The target is the bacterial iron-sulfur cluster assembly protein CyaY.

Target sequence: MNDSEFHQLADQLMLYIEETLDSFTGDSDIDYETNGGVMTLTFENGSKIVINRQEPLHQVWLATKAGGYHFNYRDGHWYCSRSGEEFLAKLSEAASAQAGENVSFG

Starting minibinder sequence: SEELRRVAEFLREAVEAFEADPRAEAEKLKAVIDETLEFLKRYYPGQHFDMMKFAEAFDFNDLSRLGDYADLLLSIMEALVRQQ

Co-folded model of the target and the binder:
Amino acid sequence: MNDSEFHQLADQLMLYIEETLDSFTGDSDIDYETNGGVMTLTFENGSKIVINRQEPLHQVWLATKAGGYHFNYRDGHWYCSRSGEEFLAKLSEAASAQAGENVSFG
Amino acid sequence: SEELRRVAEFLREAVEAFEADPRAEAEKLKAVIDETLEFLKRYYPGQHFDMMKFAEAFDFNDLSRLGDYADLLLSIMEALVRQQ
Repeated sequence: MNDSEFHQLADQLMLYIEETLDSFTGDSDIDYETNGGVMTLTFENGSKIVINRQEPLHQVWLATKAGGYHFNYRDGHWYCSRSGEEFLAKLSEAASAQAGENVSFG
Repeated sequence: SEELRRVAEFLREAVEAFEADPRAEAEKLKAVIDETLEFLKRYYPGQHFDMMKFAEAFDFNDLSRLGDYADLLLSIMEALVRQQ
């Protein structure tokens, strides 16, 4: 994967996350902002989830209250280098825990 | 650069010491993280910004999160060394 392909795939992931949050119908007020390659979600309890693009590694990084993770793109999805867990599944788990209700990114 | 390689190795050594005895080595690891971040701020300001934002998700009173942050920082330092 070259830098241009990485950038396009990471952009698609970020856009999907934003669209999912814009469409979220739960009770929680989940704010997000994007600055450069970094997206920050802020939950009502003050906790945050941070999603970074790491271009030298062609990875997406995820920092949550429960831990930090990094993901490689493979076969249409982003997978955790350590556990093999899919990115949107991990994000859903972390967002649900920090929001206190079910938050699904698919 | 030789400085990049030295900073990365110093961080690696601090991470290894922390893994062996987190309570005893936590303050030293924090200091080495700070030095590594100062290096990034000077020579790789985009990476510095990203790492500072990433830190906002963690509570560093939890030594597991301090360890997670150090591991991520070391990963970027090692990637930068490989690109030389």

All structures and binding effects here are model predictions, so experiments might show something different.

The first mutant, L72F, is predicted to boost binding greatly over the starting design. In helix 4 of the binder, Leu72 touches only the target's Trp61. Phe72 keeps that contact and also reaches Gly68, Tyr69 and His70 on the neighboring target strand, while the binder's Gln83 leaves target Pro56. A broad, flat ring probably covers this part of the sheet better than a branched leucine can. This mutant becomes the reference, the design on which new swaps are made and against which they are judged.

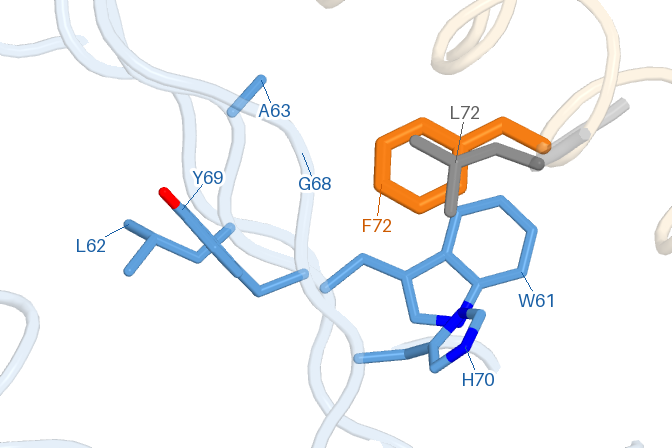
L72F beside target Trp61, Gly68, Tyr69 and His70, with the old side chain in gray, the new one in orange and target residues in blue. The close-ups each come from a single predicted structure, whose polar contacts are dashed; the discussion ignores those that don't recur across predictions.

I76L, one turn farther along helix 4, leaves predicted binding about the same. Ile76 rests against the target's Trp61, whereas Leu76 only grazes it and the nearby Gln54, Pro56 and Leu57. Other contacts shift in both directions: binder Gln83 returns to target Pro56, for example, but binder Asp50 loses its hydrogen bond to target Asn52. These changes may roughly cancel, and the reference keeps Ile76.

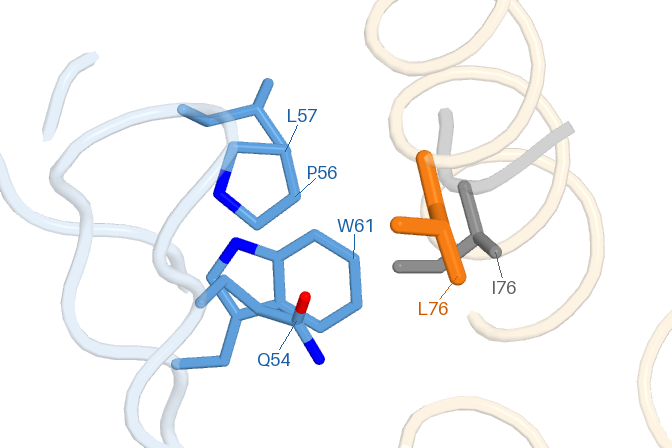
I76L near target Gln54, Pro56, Leu57 and Trp61.

With F72P, the design is far less likely to bind, by the model. Pro72 still meets the target's Trp61 but gives up Gly68, Tyr69 and His70. Proline also lacks the backbone NH that a helix uses for hydrogen bonding, so strain in helix 4 may add to the cost of removing the ring. Phe72 stays.

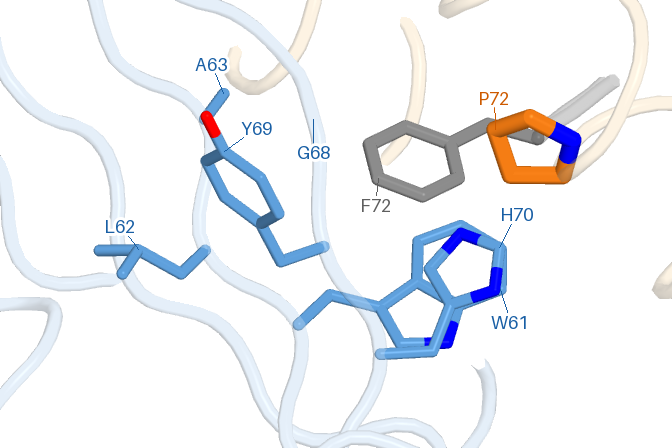
F72P against target Trp61, Gly68, Tyr69 and His70.

The predicted effect of D68V is strongly negative. From helix 4, the binder's Asp68 lies against the target's Gly68 and hydrogen bonds to its backbone. A valine side chain cannot make that bond, and it hardly reaches the glycine. Binder Phe58 also loses touch with target Gly67. Glycine leaves the backbone accessible, which may be why a polar partner suits this spot better than a hydrophobic one. The swap is dropped.

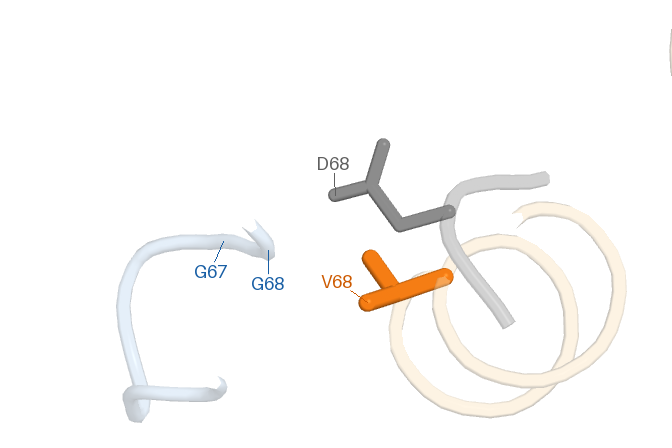
D68V next to target Gly67 and Gly68.

The double mutant D50A/R65K is predicted to strengthen binding. In helix 3, Asp50 hydrogen bonds to the target's Asn52, and Ala50 does so through its backbone. In helix 4, Lys65 lies on the target's Ala66 and Gly67 as Arg65 does, but without the hydrogen bond to the Ala66 backbone. Elsewhere, binder Gln47 gains a hydrogen bond to target Gln54 and binder Met51 meets target Trp61, although binder Asp68 loses its bond to target Gly68. Helix 3 may be settling more favorably, but neither swap can be credited alone. Both enter the new reference.

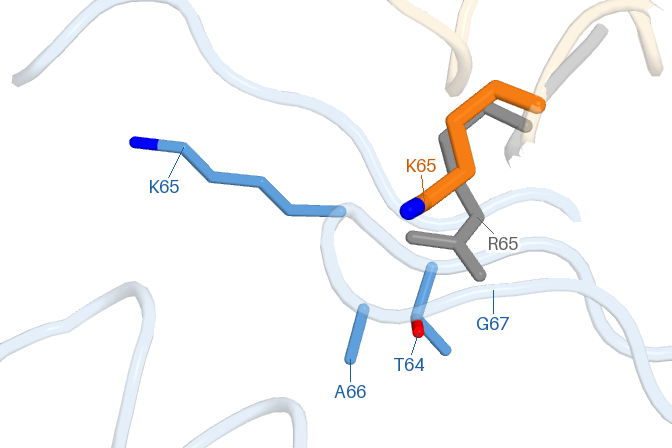
R65K alongside target Thr64, Lys65, Ala66 and Gly67.

M51L is far inferior to this reference by the score, and is not kept. Methionine and leucine both contact the target's Trp61 from helix 3, so the direct contact does not explain the drop. However, the binder's Ala50 loses its backbone bond to target Asn52, and its Ala57 parts from target Thr64. Leucine's branched end may displace the helix where a slender, flexible methionine fits.

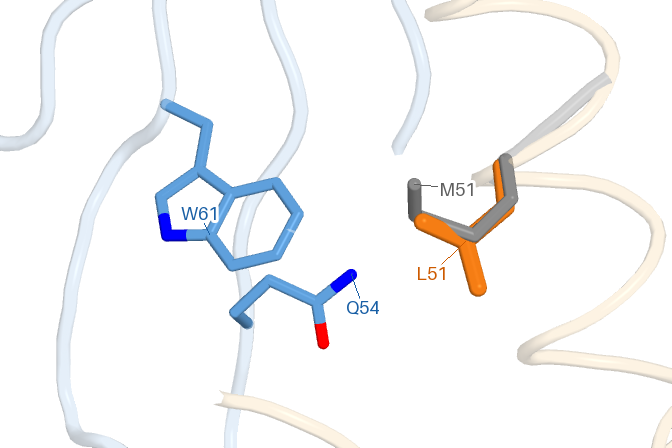
M51L near target Gln54 and Trp61.

K53Y is predicted to weaken binding sharply. Lys53, in helix 3, forms a salt bridge with the target's Glu33 and leans on its Val38. Tyrosine preserves the Val38 contact but has no positive charge to offer the glutamate. The binder's Ala50, Ala57 and Phe58 lose contacts too, suggesting that the bulky ring disturbs the fit beyond its own site. The reference retains Lys53.

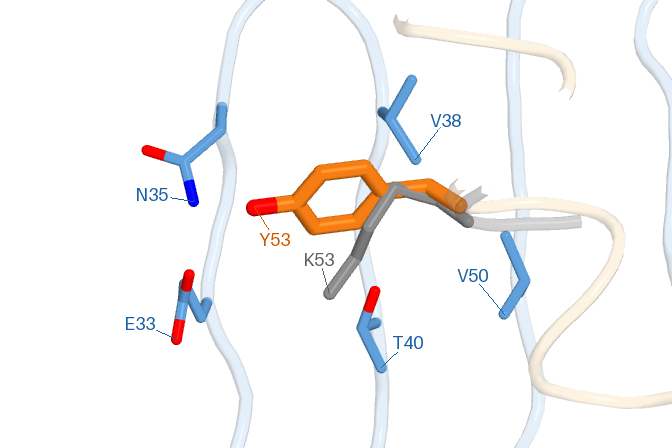
K53Y among target Glu33, Asn35, Val38, Thr40 and Val50.

For K65F, the predicted effect is negative. Phenylalanine at this helix 4 position touches the same target residues as lysine, Ala66 and Gly67, so the ring finds no new partner. Meanwhile, the bond from binder Ala50 to target Asn52 and the salt bridge from binder Lys53 to target Glu33 disappear. A flexible, charged side chain seems better suited to the edge of this target loop, and the lysine remains.

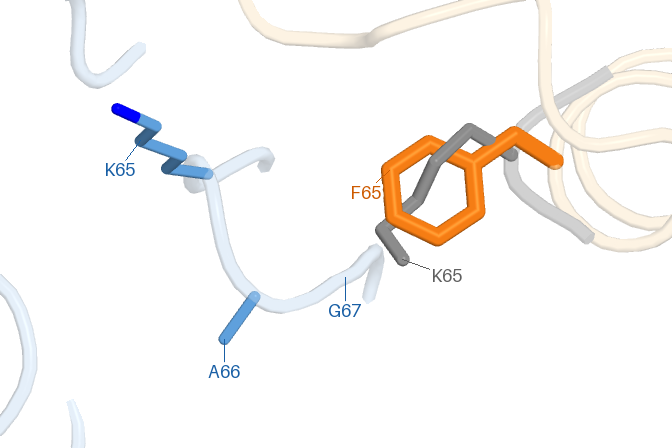
The binder's K65F swap beside target Lys65, Ala66 and Gly67.

A57V makes the design much less likely to bind, by the model. Ala57 in helix 3 sits against the target's Ala63 and Thr64, and valine extends to its Lys48 and Val50 as well. Yet along the same helix, Ala50 loses its hydrogen bond, Met51 its contact with target Trp61, and Lys53 its salt bridge. Valine probably acts as a wedge, adding local contact at the expense of the wider fit. Ala57 is kept.

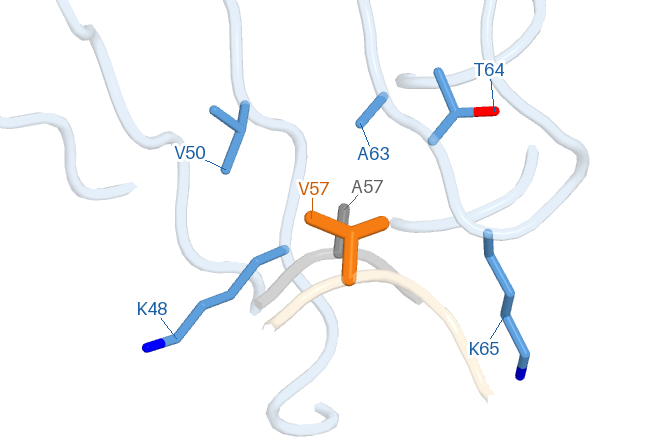
A57V facing target Lys48, Val50, Ala63 and Thr64.

F72T is predicted to diminish binding. Thr72 keeps in touch with the target's Trp61 and hydrogen bonds to its His70, but no longer covers Gly68 or Tyr69. On the binder, Asp68 regains its hydrogen bond, while Ala50 loses its own and Met51 leaves target Trp61. The new polar contacts apparently do not repay the loss of the ring, so the reference is unchanged.

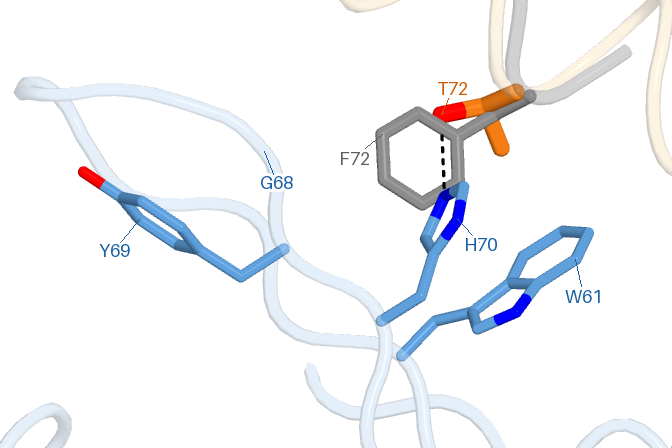
F72T with target Trp61, Gly68, Tyr69 and His70.

The predicted effect of F72A/Q83L is roughly neutral. Ala72 reaches only the target's Trp61, while Leu83, at the end of helix 4, takes over glutamine's contact with target Pro56. Binder Asp68 recovers its bond to the backbone of target Gly68, and the helix 3 contacts survive. Leucine may compensate against the nonpolar proline, or alanine may simply sit well in the helix, but the paired swaps cannot separate these ideas. Neither is carried forward.

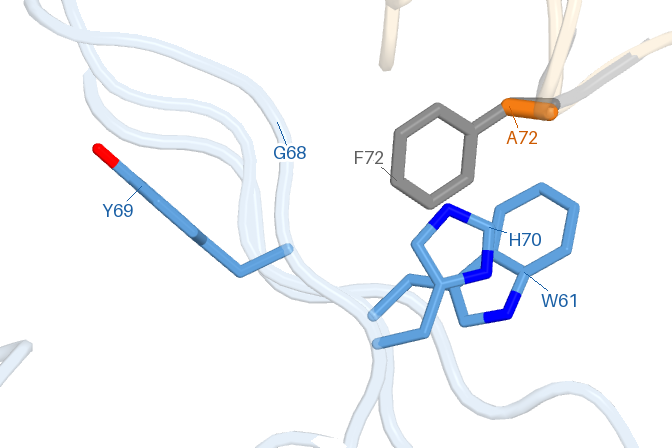
F72A opposite target Trp61, Gly68, Tyr69 and His70.

K65Q/F72L, with both swaps in helix 4, is predicted to weaken binding greatly. The binder's Gln65 hydrogen bonds to the backbone of the target's Lys65 instead of resting on its Ala66 and Gly67. Leu72 contacts target Trp61 and His70 but misses Gly68 and Tyr69. The earlier comparison of leucine with phenylalanine suggests that position 72 bears some of the cost, though the share due to glutamine is unknown. The pair is set aside.

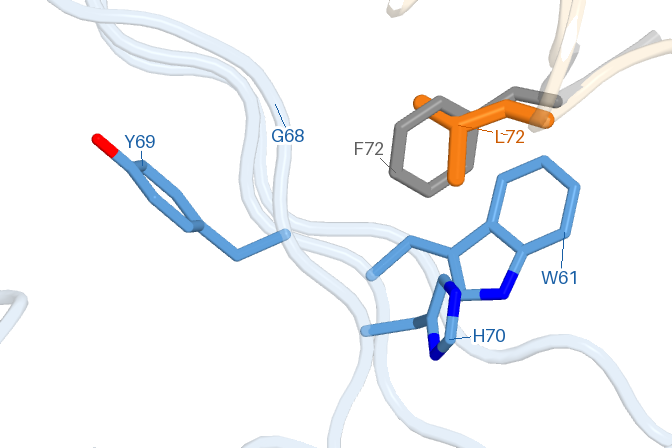
F72L near target Trp61, Gly68, Tyr69 and His70.

By the score, F72I is far inferior to the reference. Of the ring's target partners, isoleucine retains only Trp61. Binder Ser75 picks up contact with that tryptophan, but Ala50, Met51 and Ala57 in helix 3 all lose contacts. Being hydrophobic is evidently not enough at position 72, and a side chain that branches close to the backbone may be a poor substitute for a flat ring. Phe72 is retained.

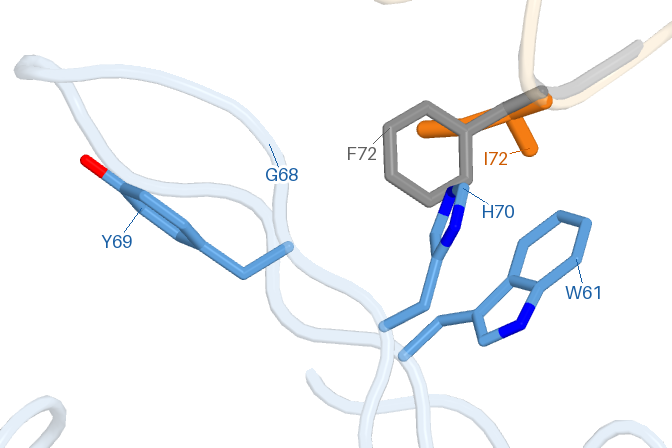
F72I beside target Trp61, Gly68, Tyr69 and His70.

The A50Y mutant is less likely to bind, by the model. Tyr50 preserves the backbone hydrogen bond from helix 3 to the target's Asn52, adds a bond to the backbone of its Gly36, and touches its Val38. These contacts do not account for the decline, although fitting a large side chain here may carry a cost of its own. Ala50 stays in the reference.

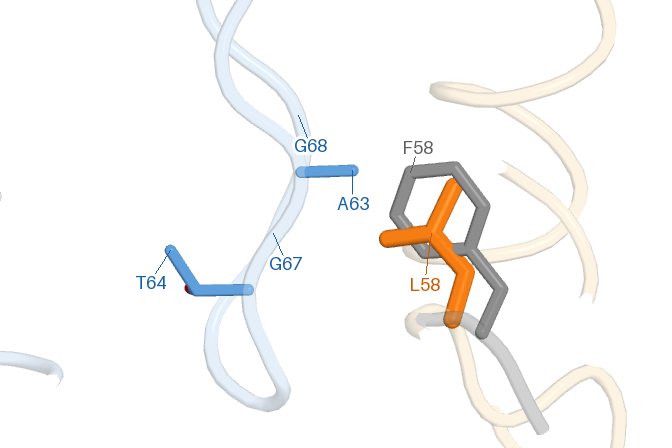
A50Y among target Gly36, Val38, Asn52, Arg53 and Gln54.

F58L/Q83F makes little difference to predicted binding. In the binder loop between helices 3 and 4, Phe58 covers the target's Ala63, Gly67 and Gly68, and leucine keeps all but Gly68. Phe83 meets target Pro56 just as glutamine does. Binder Lys53 trades its salt bridge for contact with target Thr40 and Val50, one of several shifts that may offset each other. Neither swap is adopted.

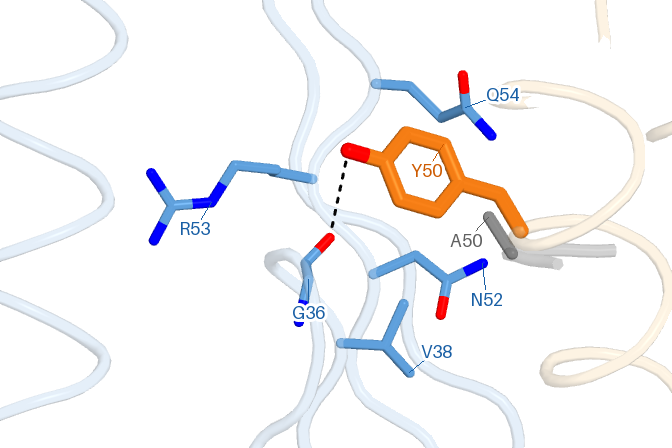
F58L over target Ala63, Thr64, Gly67 and Gly68.

M51Q/F72V is predicted to diminish binding severely. In the reference, the binder's Met51 and Phe72 approach the target's Trp61 from different helices. The swaps make the former polar and the latter small and branched, which could undermine the packing around that tryptophan. The model cannot place this mutant reliably on the target, so its contacts are unknown, and it is discarded.

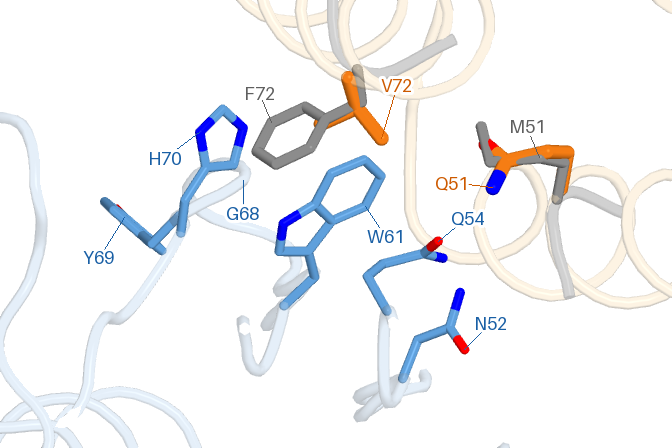
M51Q/F72V with target Asn52, Gln54, Trp61 and His70.

For F54P/E56K, the predicted effect is strongly negative. In helix 3 of the reference, Phe54 lies against the target's Asn52, Trp61, Leu62 and Ala63, and Glu56 forms a salt bridge with target Lys48. The mutant's position on the target is too uncertain to read contacts from. Proline could distort the helix, and Lys56 could be repelled by the target's lysine, but their effects cannot be told apart. The reference stands.

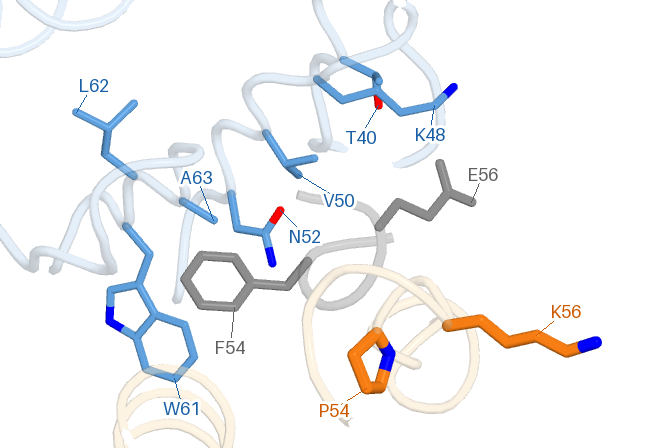
F54P/E56K, laid onto the reference's pose, near target Lys48, Asn52, Trp61 and Ala63.

F54L is predicted to boost binding. Leu54 keeps the target's Trp61, gives up Asn52, Leu62 and Ala63, and gains Val50. In helix 4, the binder's Lys65 and Asp68 now hydrogen bond to the backbones of target Ala66 and Gly68, respectively. In exchange, binder Ala50 loses its hydrogen bond, Met51 leaves the tryptophan, and Glu56 touches target Lys48 without a salt bridge. A smaller, helix-friendly hydrophobic residue may let helix 4 seat more favorably. This mutant becomes the reference.

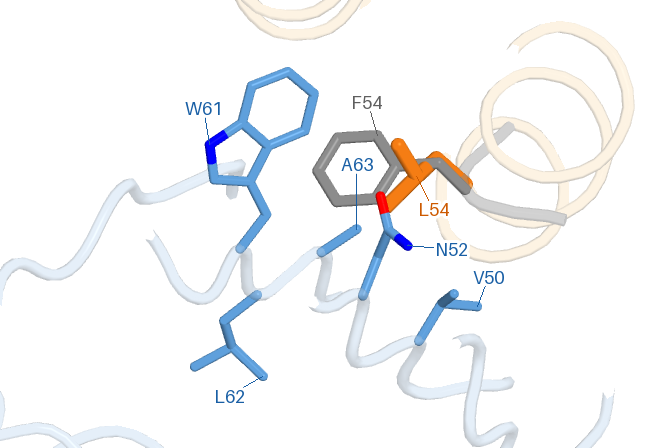
F54L against target Val50, Asn52, Trp61, Leu62 and Ala63.

The best design overall thus carries D50A/F54L/R65K/L72F. It is far superior to the starting design by the score, and its interface is predicted with confidence.

Final minibinder sequence: SEELRRVAEFLREAVEAFEADPRAEAEKLKAVIDETLEFLKRYYPGQHFAMMKLAEAFDFNDLSKLGDYADFLLSIMEALVRQQ

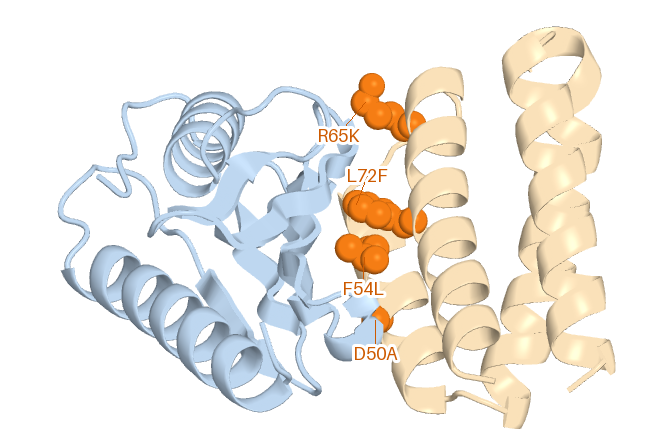
The whole final complex, with CyaY in pale blue, the binder in pale orange and the side chains that differ from the start as orange spheres.

The predictions favor a binder that covers the CyaY sheet around Trp61 with hydrophobic side chains of well-matched shape. At binder position 72 they prefer phenylalanine, which spans from that tryptophan to the target's Gly68, Tyr69 and His70. At position 54 they prefer leucine to phenylalanine, against target Val50 and Trp61. The binder's Ser75 and Ile76 complete this patch, while its Phe49, Phe58 and Ala79 extend the packing to target Val38, Ala63 and Leu57, respectively. Alanine is favored over the larger residues tried at binder positions 50 and 57.

Around this core, the model favors polar binder residues: Asp68 and Lys65 for the target's accessible backbone, and Gln47 for its Gln54. Met51 and Lys53 are also worth keeping on the binder, although they are tested only alongside Phe54, and the final model shows neither the methionine's contact nor the lysine's salt bridge.

The predictions argue against proline in the binding helices, valine at binder positions 57 or 68, and the aromatic swaps tried at 50, 53 and 65. They also disfavor replacing Phe72, which comes out even only when alanine is paired with Q83L. Extra contacts at one position do not ensure stronger predicted binding, so each swap is best judged by how helices 3 and 4 fit the target together.